Talking through a helical binder for general odorant-binding protein 72

Let's begin with one leucine. It sits on a helix of the target with lysines close by, so a binder has to cover a greasy side chain while living with a lot of positive charge. The target is general odorant-binding protein 72, isoform X1, from the beetle Onthophagus taurus, and the chain shown may be one domain of it.

Target sequence: MKGFTAILILFGYVTYCLTANSVSLINLQILFYFISFIGKLTEEQVIQAGKLMRKSCKSKTKSEDAELDQIKSGNFKGITKKGKCYVACILQMTRLVSPDGHLDYNIAKSRVPTLPEPRRAPTLHALEVCKDEGLELTDKCEIAFILAQCFYNDTPEVFKLFNLCGS
Starting binder, 86 residues: NKLKKKIKKKLKKFFKALKDKDGGISDAEFHEFIDSLFSLYDDIESEDEYDLLFDVLHAIEDVFNKNKGDFKNVSKEDVEEIAKKV

Predicted starting complex, target first:
């Protein structure tokens, strides 16, 4: 690779990491993108919205910060019922799920055009891959947990670096 | 109750700007309003208070979506629907 190309890649990586740091403070980053006016918000406002959602859902589920930070990092091993119900609370708060806890694919897909342009195609791909996850389940917390894992696992490699750059 | 009064005051200011301009909220006015709502972060202590704030945010989202992603054509009925959440 020629030095000019390497410099552009490095500059893009640094710029990308700075943007990811601004957004990576929000738990389950992909879920947050489904607030339909998110594209009208500044980065600071997006961070504040995420803090409010976390504070609300942590309070409702009695979950603990250590477990929530583990989920944020993509480590789903040993997550308790409280942590799973926290994820369900986040999904419900973004209004991406029906009252029974299943993903509302049509609503989620309809919100993709409101996302920042770089996130539209990756998000649509994640929705297509994950749309049928948890259909056999009835427990909202377990459904939410399977959905979150599917979304995280479908995350493009560049989004996984987002979590590493800011953390 | 205390949070309700603060939210009502912020809504009144936001919708007065709408009335004064014959319907139209600038991006700057929208950002100021959102900032003022989020400044309540430290004032919220109960699940009911979080639900109230997010009910208001969801009502604003519904108006935004109904009006094709802006606030140019927000009606009096839209304002009343948001106010009902408080």
């Amino acid at each position: 690779m020629k030095g000019f190309t390497a410099i552009l890649i490095l500059f893009g990586y640094v710029t990308y990491c700075l943007t990811a740091n601004s957004v990576s403070l929000i738990n389950l980053q992909i879920l947050f993108y489904f607030i339909s006016f998110i594209g009208k918000l500044t980065e600071e406002q997006v961070i504040q919205a995420g803090k409010l959602m976390r504070k609300s859902c942590k309070s409702k589920t009695k979950s603990e910060d250590a477990e929530l930070d583990q989920i944020k990092s993509g480590n789903f091993k040993g997550i308790t019922k409280k942590g799973k119900c926290y994820v369900a609370c986040i999904l419900q708060m973004t209004r991406l799920v029906s009252p029974d806890g299943h993903l509302d694919y049509n609503i989620a897909k309809s919100r993709v055009p409101t996302l920042p342009e770089p996130r539209r195609a990756p998000t649509l791909h994640a929705l297509e891959v994950c749309k049928d996850e948890g259909l056999e389940l009835t427990d909202k917390c377990e459904i939410a947990f399977i959905l979150a894992q599917c979304f995280y696992n479908d995350t493009p490699e560049v989004f996984k670096l987002f979590n590493l750059c800011g953390s | 109750n205390k949070l309700k009064k603060k939210i009502k005051k912020k809504l009144k200011k936001f919708f007065k700007a709408l009335k004064d301009k014959d319907g139209g909220i600038s991006d700057a006015e929208f950002h100021e309003f959102i900032d003022s709502l989020f400044s309540l972060y430290d004032d919220i202590e109960s699940e009911d208070e979080y639900d109230l704030l997010f009910d208001v945010l969801h009502a604003i989202e519904d108006v935004f979506n109904k009006n094709k992603g802006d606030f140019k054509n927000v009606s009096k009925e839209d304002v009343e629907e948001i106010a009902k959440k408080v």

That leucine is target Leu52. In the starting model, binder helix 2 brings Phe38 and Tyr41 to it, and binder helix 3 brings Leu53 and Phe54. Structures and outcomes alike are computed here; nothing has been measured at the bench. Each trial starts from the incumbent, the best design so far, and the swaps come first, so there is a moment to guess.

1. Following Asp27→Tyr/Asp35→Phe/Asp51→Glu/Phe54→His, this binder is predicted to bind the target much more weakly. The incumbent stays. In it, Asp27 and Asp35 on helix 2 reach target Lys40 and Gln45, by a salt bridge and a hydrogen bond. On helix 3, Asp51 pairs with target Lys60, and Phe54 lies against target Leu52, Met53 and Met93. The variant has no trustworthy modelled placement, so its new contacts are unknown. Losing the acid opposite Lys40 may hurt, but four swaps share the blame.

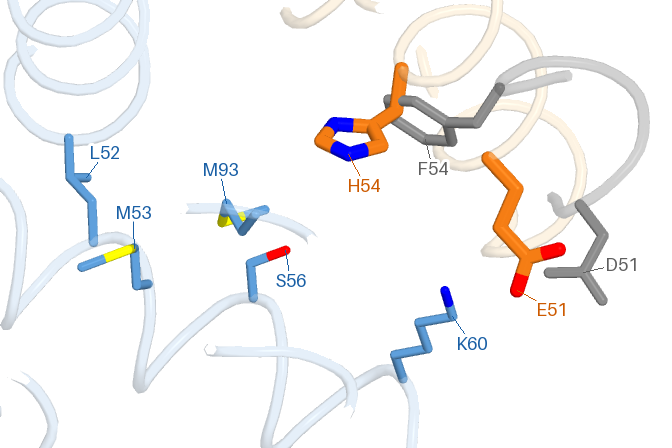
Phe54→His and Asp51→Glu, old side chains in gray and new in orange, with target Leu52, Met53, Ser56, Lys60 and Met93 in blue. Throughout, dashed lines are the polar contacts of just the one model drawn; the discussion ignores those that don't recur across predictions.

2. Once Asp27→Glu/Asp42→His is introduced, the binder becomes a weaker binder, by prediction. The incumbent holds. Glu27 keeps the negative charge on helix 2 but loses the salt bridge with target Lys40, only grazing target Phe37 and Ile38. Position 42, also on helix 2, has no steady target contact before or after. Perhaps the longer acid simply fits less well at 27. Binder Tyr41, Glu61 and Phe64 also lose some packing.

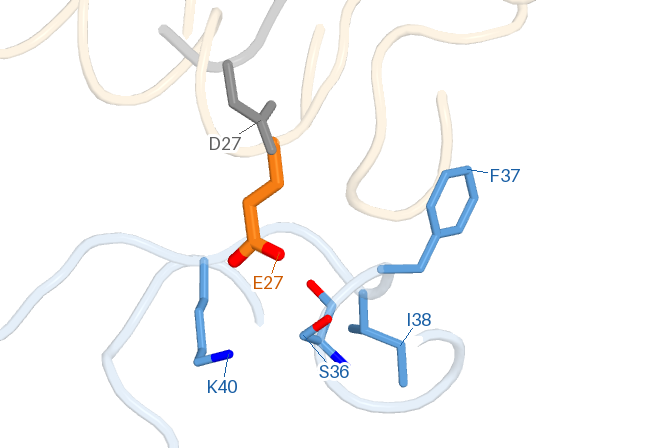
Asp27→Glu beside target Ser36, Phe37, Ile38 and Lys40.

3. Introduced into this binder, Asp27→Glu/Phe30→Tyr/Tyr41→Phe/Glu61→Asp is a large setback for binding, as computed. The incumbent remains. Its Phe30, on helix 2, rests on target Phe37 and Lys40; its Glu61, on helix 3, hydrogen-bonds to target Ser36 and pairs with target Arg95. The variant's pose can't be trusted, so we don't see what replaces these contacts. The shorter acid at 61 may reach less well, though nothing isolates it.

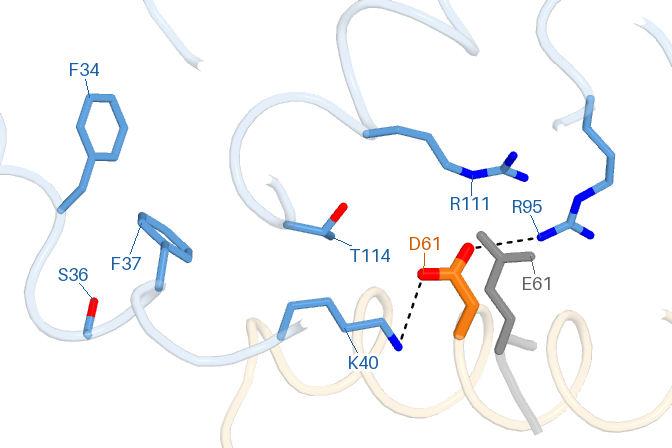
Glu61→Asp with target Phe34, Ser36, Phe37, Lys40, Arg95, Arg111 and Thr114.

4. The Tyr50→Ala/Phe54→Tyr variant, set against the incumbent, is predicted to be a weaker binder of the target. Nothing is carried forward. On helix 3, Tyr50 hydrogen-bonds to target Lys55 and packs against it and Ser56; Ala50 keeps only Ser56. Tyr54 still covers target Leu52, Met53 and Met93. The likely cost is alanine's small size, but the whole pose also shifts, and Glu61 loses its contacts with target Ser36.

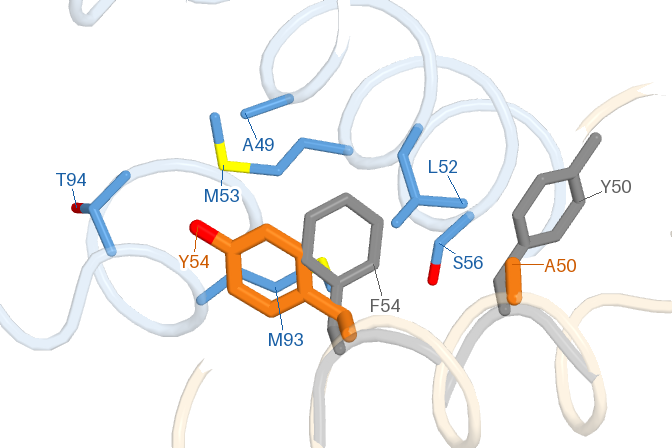
Phe54→Tyr and Tyr50→Ala, the old binder laid onto the new pose, with target Ala49, Leu52, Met53, Ser56, Met93 and Thr94.

5. After His31→Asp/Phe38→Glu/Tyr41→Phe/Phe64→Arg, the binder likely binds far more loosely. The incumbent stands. Its Phe38, on helix 2, nestles among target Gln45, Gln48, Ala49 and Leu52, while Phe64, on helix 3, covers target Ser36, Phe37 and Lys40. No reliable complex is modelled for the variant. Charged side chains probably suit these greasy contacts poorly, but the four effects can't be separated.

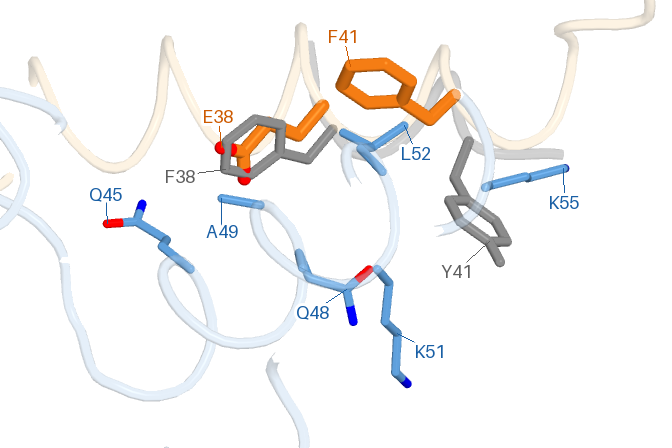
Phe38→Glu and Tyr41→Phe, the variant laid onto the earlier design's pose, with target Gln45, Gln48, Ala49, Lys51, Leu52 and Lys55.

6. For the variant Ala17→Leu/Phe38→Lys, predicted target affinity versus the incumbent is much lower. We keep the incumbent. Ala17 sits on helix 1 and has no steady target contact, whereas Phe38 is the aromatic side chain over target Ala49 and Leu52. The modelled pose is again unreliable. A lysine here would swap an aromatic surface for a positive charge, a plausible reason for the loss.

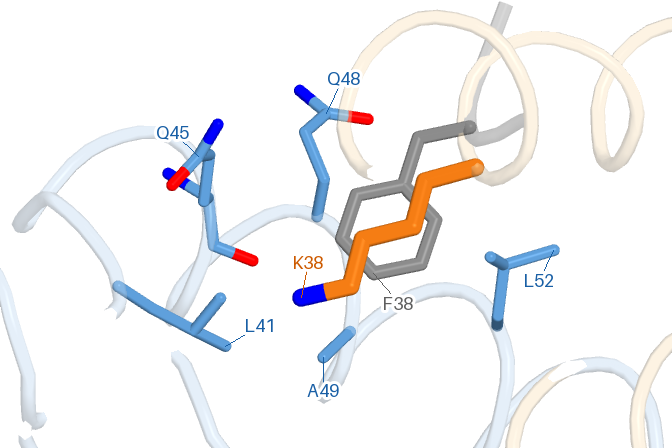
Phe38→Lys, the variant laid onto the earlier design's pose, with target Leu41, Gln45, Gln48, Ala49 and Leu52.

7. Following Glu61→Arg/Phe64→Tyr, this binder is predicted to bind the target much more weakly. The incumbent is unchanged. Both residues are on helix 3: Glu61 pairs with target Arg95 and bonds to target Ser36, and Phe64 lies over target Phe37 and Lys40. The variant yields no dependable interface. Arginine at 61 reverses the charge facing Arg95, a likely problem, although Tyr64 came along with it.

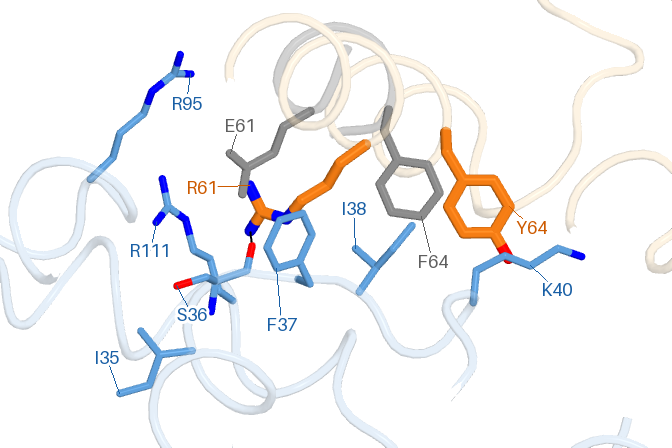
Glu61→Arg and Phe64→Tyr with target Ile35, Ser36, Phe37, Ile38, Lys40, Arg95 and Arg111.

8. Once Phe38→Val/Glu47→Leu is introduced, the binder becomes a much weaker binder, by prediction. The incumbent stays. Phe38 has its familiar place against target Leu52; Glu47, at the start of helix 3's contacts, lies on target Lys60 and pairs with target Lys62. The new arrangement is too uncertain to read. Valine is greasy but smaller than phenylalanine, so it may cover less, with Leu47 as a second suspect.

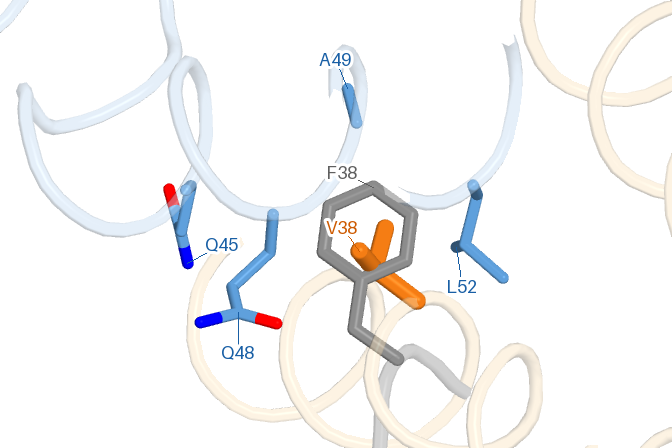
Phe38→Val, the variant laid onto the earlier design's pose, with target Gln45, Gln48, Ala49 and Leu52.

9. Introduced into this binder, His31→Asp/Tyr41→Phe is a large setback for binding, as computed. The incumbent remains. On helix 2, the His31 side chain bonds to the backbone of target Lys40, and the residue also bonds to target Gln45. Tyr41 covers target Lys51, Leu52 and Lys55. With no believable pose for the variant, the contacts don't explain the loss, and the pair can't be split.

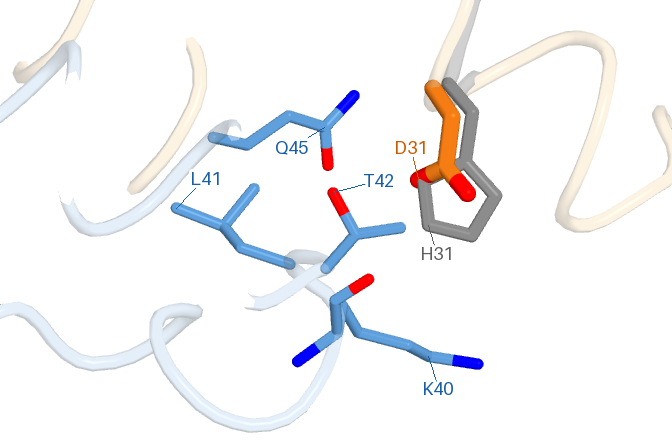
His31→Asp, the variant laid onto the earlier design's pose, with target Lys40, Leu41, Thr42 and Gln45.

10. The Glu47→Asn/Ser75→Thr variant, set against the incumbent, is predicted to be a stronger binder of the target. It becomes the incumbent. Asn47 gives up the salt bridge with target Lys62, gains a hydrogen bond to target Ser59 and still rests on target Lys60. Position 75, in a loop, has no steady target contact either way. A polar, uncharged side chain may suit Ser59, though the pair was tested together.

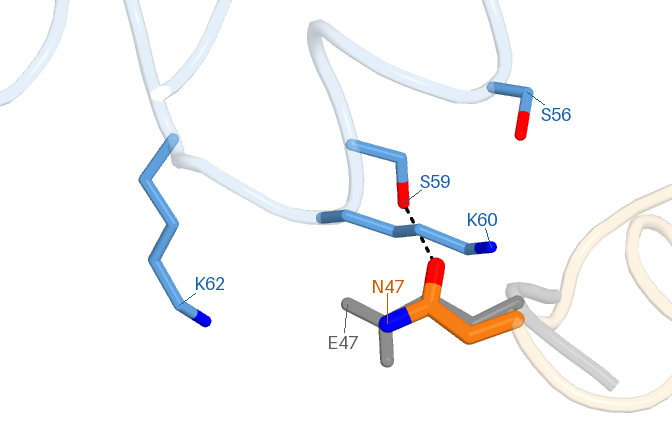
Glu47→Asn with target Ser56, Ser59, Lys60 and Lys62.

11. After Tyr50→Arg/Leu53→Met/Leu57→Val/Phe64→Met, the binder likely binds far more loosely. The incumbent stays. All four swaps are on helix 3. Arg50 and Met53 still reach target Leu52, but Val57 loses target Phe34, and Met64 leaves target Ser36, Phe37 and Lys40 for Thr114. The pose shifts too. One plausible cost is putting arginine's positive charge beside target Lys55.

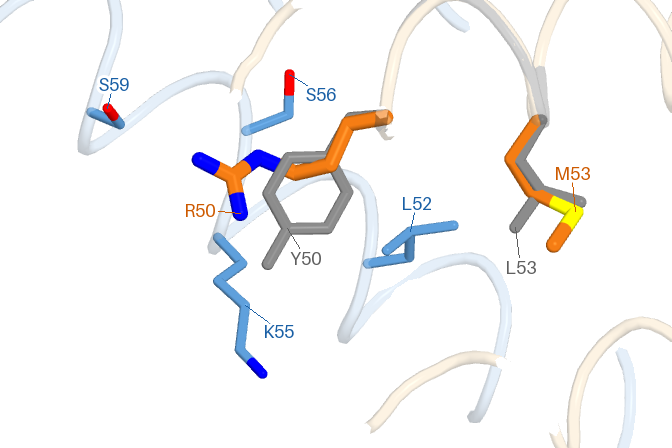
Tyr50→Arg and Leu53→Met, the old binder laid onto the new pose, with target Leu52, Lys55, Ser56 and Ser59.

12. For the variant His31→Asn/Ile34→Met, predicted target affinity versus the incumbent is much lower. Neither swap is kept. On helix 2, His31 contacts target Lys40, Thr42 and Gln45, and Ile34 packs against target Leu41 and Gln45. The variant's interface isn't modelled reliably. Both replacements look chemically reasonable, and the contacts give no explanation.

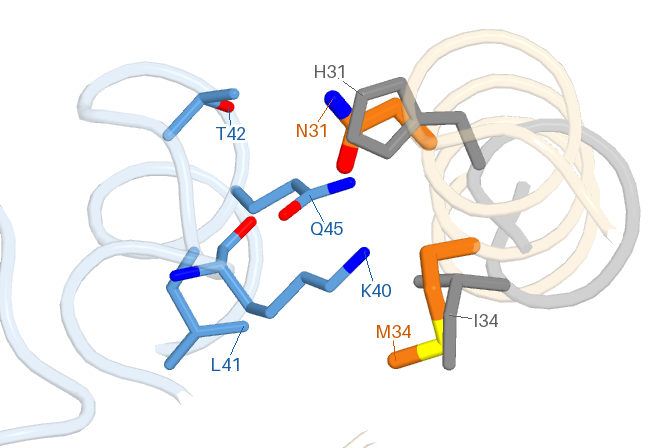
His31→Asn and Ile34→Met with target Lys40, Leu41, Thr42 and Gln45.

13. Following His31→Asn/Ile34→Met/Tyr41→Glu/Asn65→Leu, this binder is predicted to bind the target more strongly. It is the new incumbent. Asn31 bonds to target Lys40 and Gln45; Met34 covers target Phe37 and Leu41. Glu41 still touches target Leu52 and adds a salt bridge with Lys55. On helix 3, Leu65 trades a hydrogen bond to target Ser36 for packing. The first two swaps did badly without the others, so the added pair matters in this setting, perhaps partly through Glu41's charge.

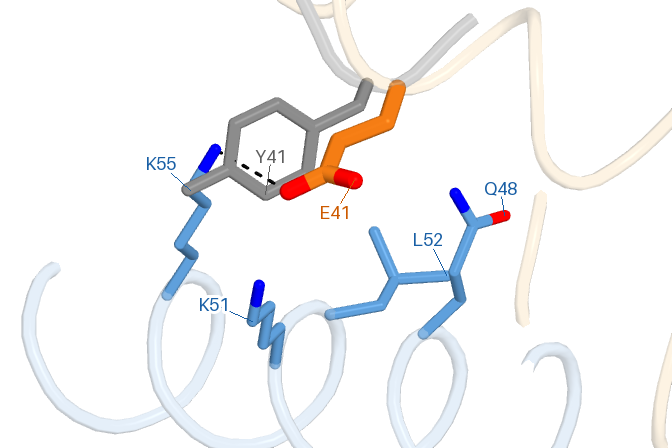
Tyr41→Glu with target Gln48, Lys51, Leu52 and Lys55.

14. Once Leu57→Phe/Leu65→Tyr is introduced, the binder becomes a weaker binder, by prediction. The incumbent holds. Both positions are on helix 3. Phe57 now packs against target Leu52, and Tyr65 moves from target Ser36 to Arg111 and Thr114. Meanwhile Asn31 loses hydrogen bonds to target Lys40 and Gln45. Perhaps the bulkier rings disturb the fit elsewhere.

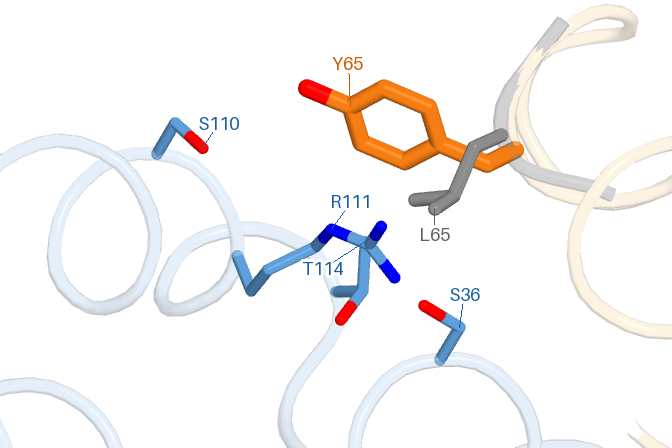
Leu65→Tyr with target Ser36, Ser110, Arg111 and Thr114.

15. Introduced into this binder, Asn31→Ser/Asp51→Thr is a large setback for binding, as computed. The incumbent remains. Ser31 keeps its bonds to target Gln45 but loses the one to the backbone of Lys40. On helix 3, Thr51 has only a faint contact with target Lys60, where Asp51 made a salt bridge. Threonine has no charge to offer that lysine, a likely part of the loss.

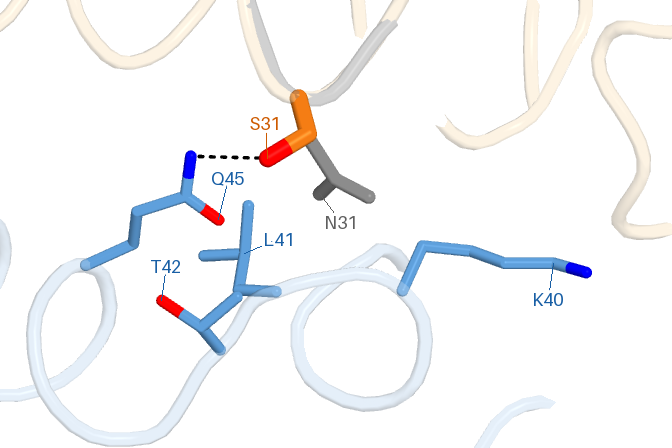
Asn31→Ser with target Lys40, Leu41, Thr42 and Gln45.

16. The Asp27→Asn/Phe54→Leu/His58→Phe/Phe64→Tyr variant, set against the incumbent, is predicted to be a much weaker binder of the target. The incumbent stays. Asn27 bonds to the backbone of target Gly39 instead of pairing with Lys40. Leu54 keeps its greasy neighbors, Phe58 loses the side-chain bond to the backbone of target Met93, and Tyr64 touches only target Gly39. Losing charge at 27 may contribute, but the pose shifts and four swaps are mixed.

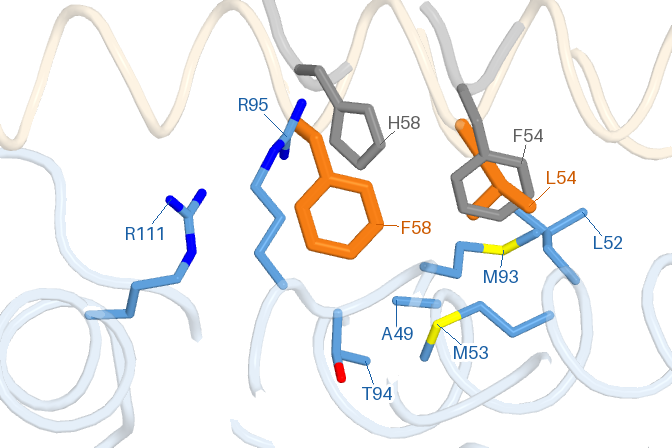
Phe54→Leu and His58→Phe with target Ala49, Leu52, Met53, Met93, Thr94, Arg95 and Arg111.

17. After Phe54→Tyr/Leu57→Phe, the binder likely binds far more loosely. The incumbent is kept. Tyr54 gains a hydrogen bond to the backbone of target Ala49 and keeps its packing, while Phe57 just brushes target Leu52. Elsewhere Phe30 leaves target Phe37, and Asn31 loses bonds to Lys40 and Gln45. The local gains don't explain so large a drop.

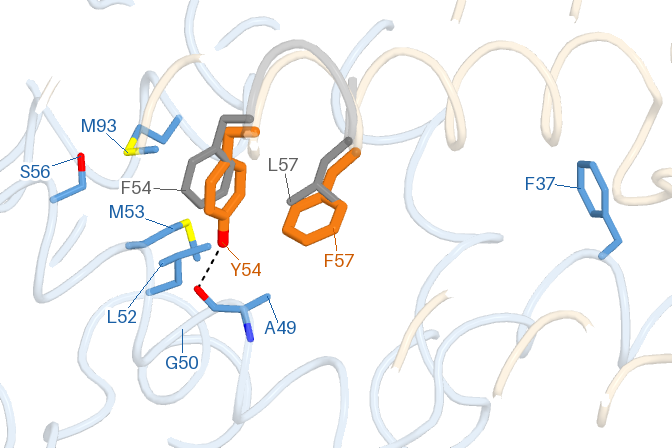
Phe54→Tyr and Leu57→Phe with target Phe37, Ala49, Gly50, Leu52, Met53, Ser56 and Met93.

18. For the variant Leu53→Phe/Asn73→Gly, predicted target affinity versus the incumbent is higher. This design takes over as incumbent. On helix 3, Phe53 stays against target Leu52, now with a larger aromatic surface that may cover it better. Position 73, in a loop, has no steady target contact. Binder Ile44 joins at Leu52, although Glu41 loses its salt bridge with target Lys55.

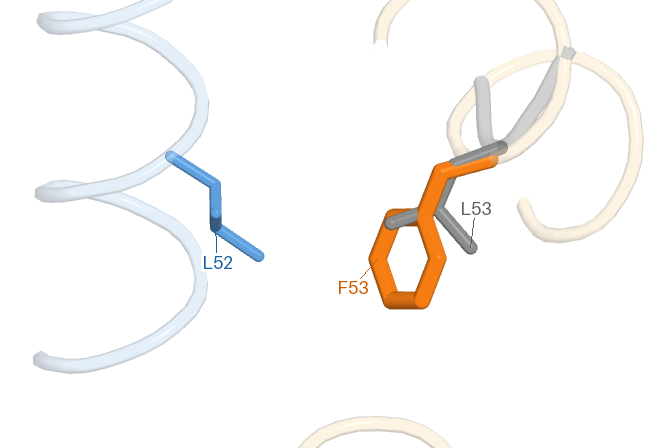
Leu53→Phe beside target Leu52.

That last design is the best of the series, and it is predicted to bind far more strongly than the starting one.

Best design: NKLKKKIKKKLKKFFKALKDKDGGISDAEFNEFMDSLFSLEDDIESNDEYDLFFDVLHAIEDVFLKNKGDFKGVTKEDVEEIAKKV

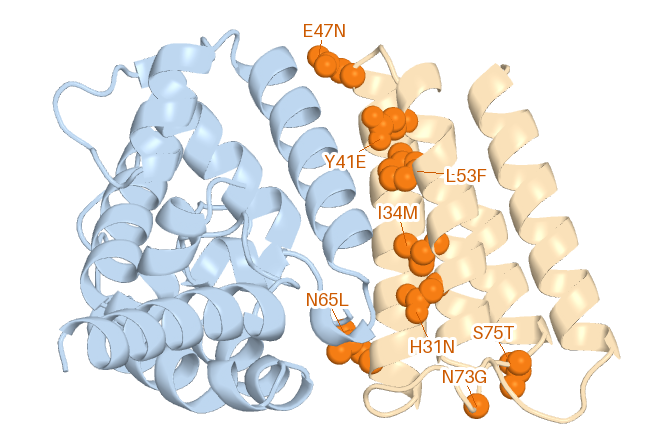
The whole final complex, target in pale blue and binder in pale orange, with the side chains that differ from the start as orange spheres.

So what does this target want? Around target Leu52, the predictions favor greasy, mostly aromatic cover: Phe38, Phe53 and Phe54. Glu, Lys and Val at 38 all came with large predicted losses, and His, Tyr and Leu at 54 also lost, always alongside other swaps. Phe64 is best left alone too, since Arg, Tyr and Met there all sat in losing sets.

Facing the target's lysines and arginines, they favor acids of the right length: Asp27 for Lys40, Asp51 for Lys60, Glu61 for Arg95. Changing any of these never paid off, even from one acid to the other, though no swap was tested alone. Tyr50 is worth keeping beside Lys55; Ala and Arg both appeared in losing sets.

Asn47 suits Ser59 and Lys60. Asn31 works in the best design, but its value depends on its companions, as does that of Met34. Glu41 and Leu65 arrived in the same winning set, and Glu41's salt bridge is not essential, since the best design lacks it. Keep Leu57: Val and Phe both featured in losses. Above all, avoid charge in the greasy patch, and be wary of swaps that look good locally while contacts slip elsewhere.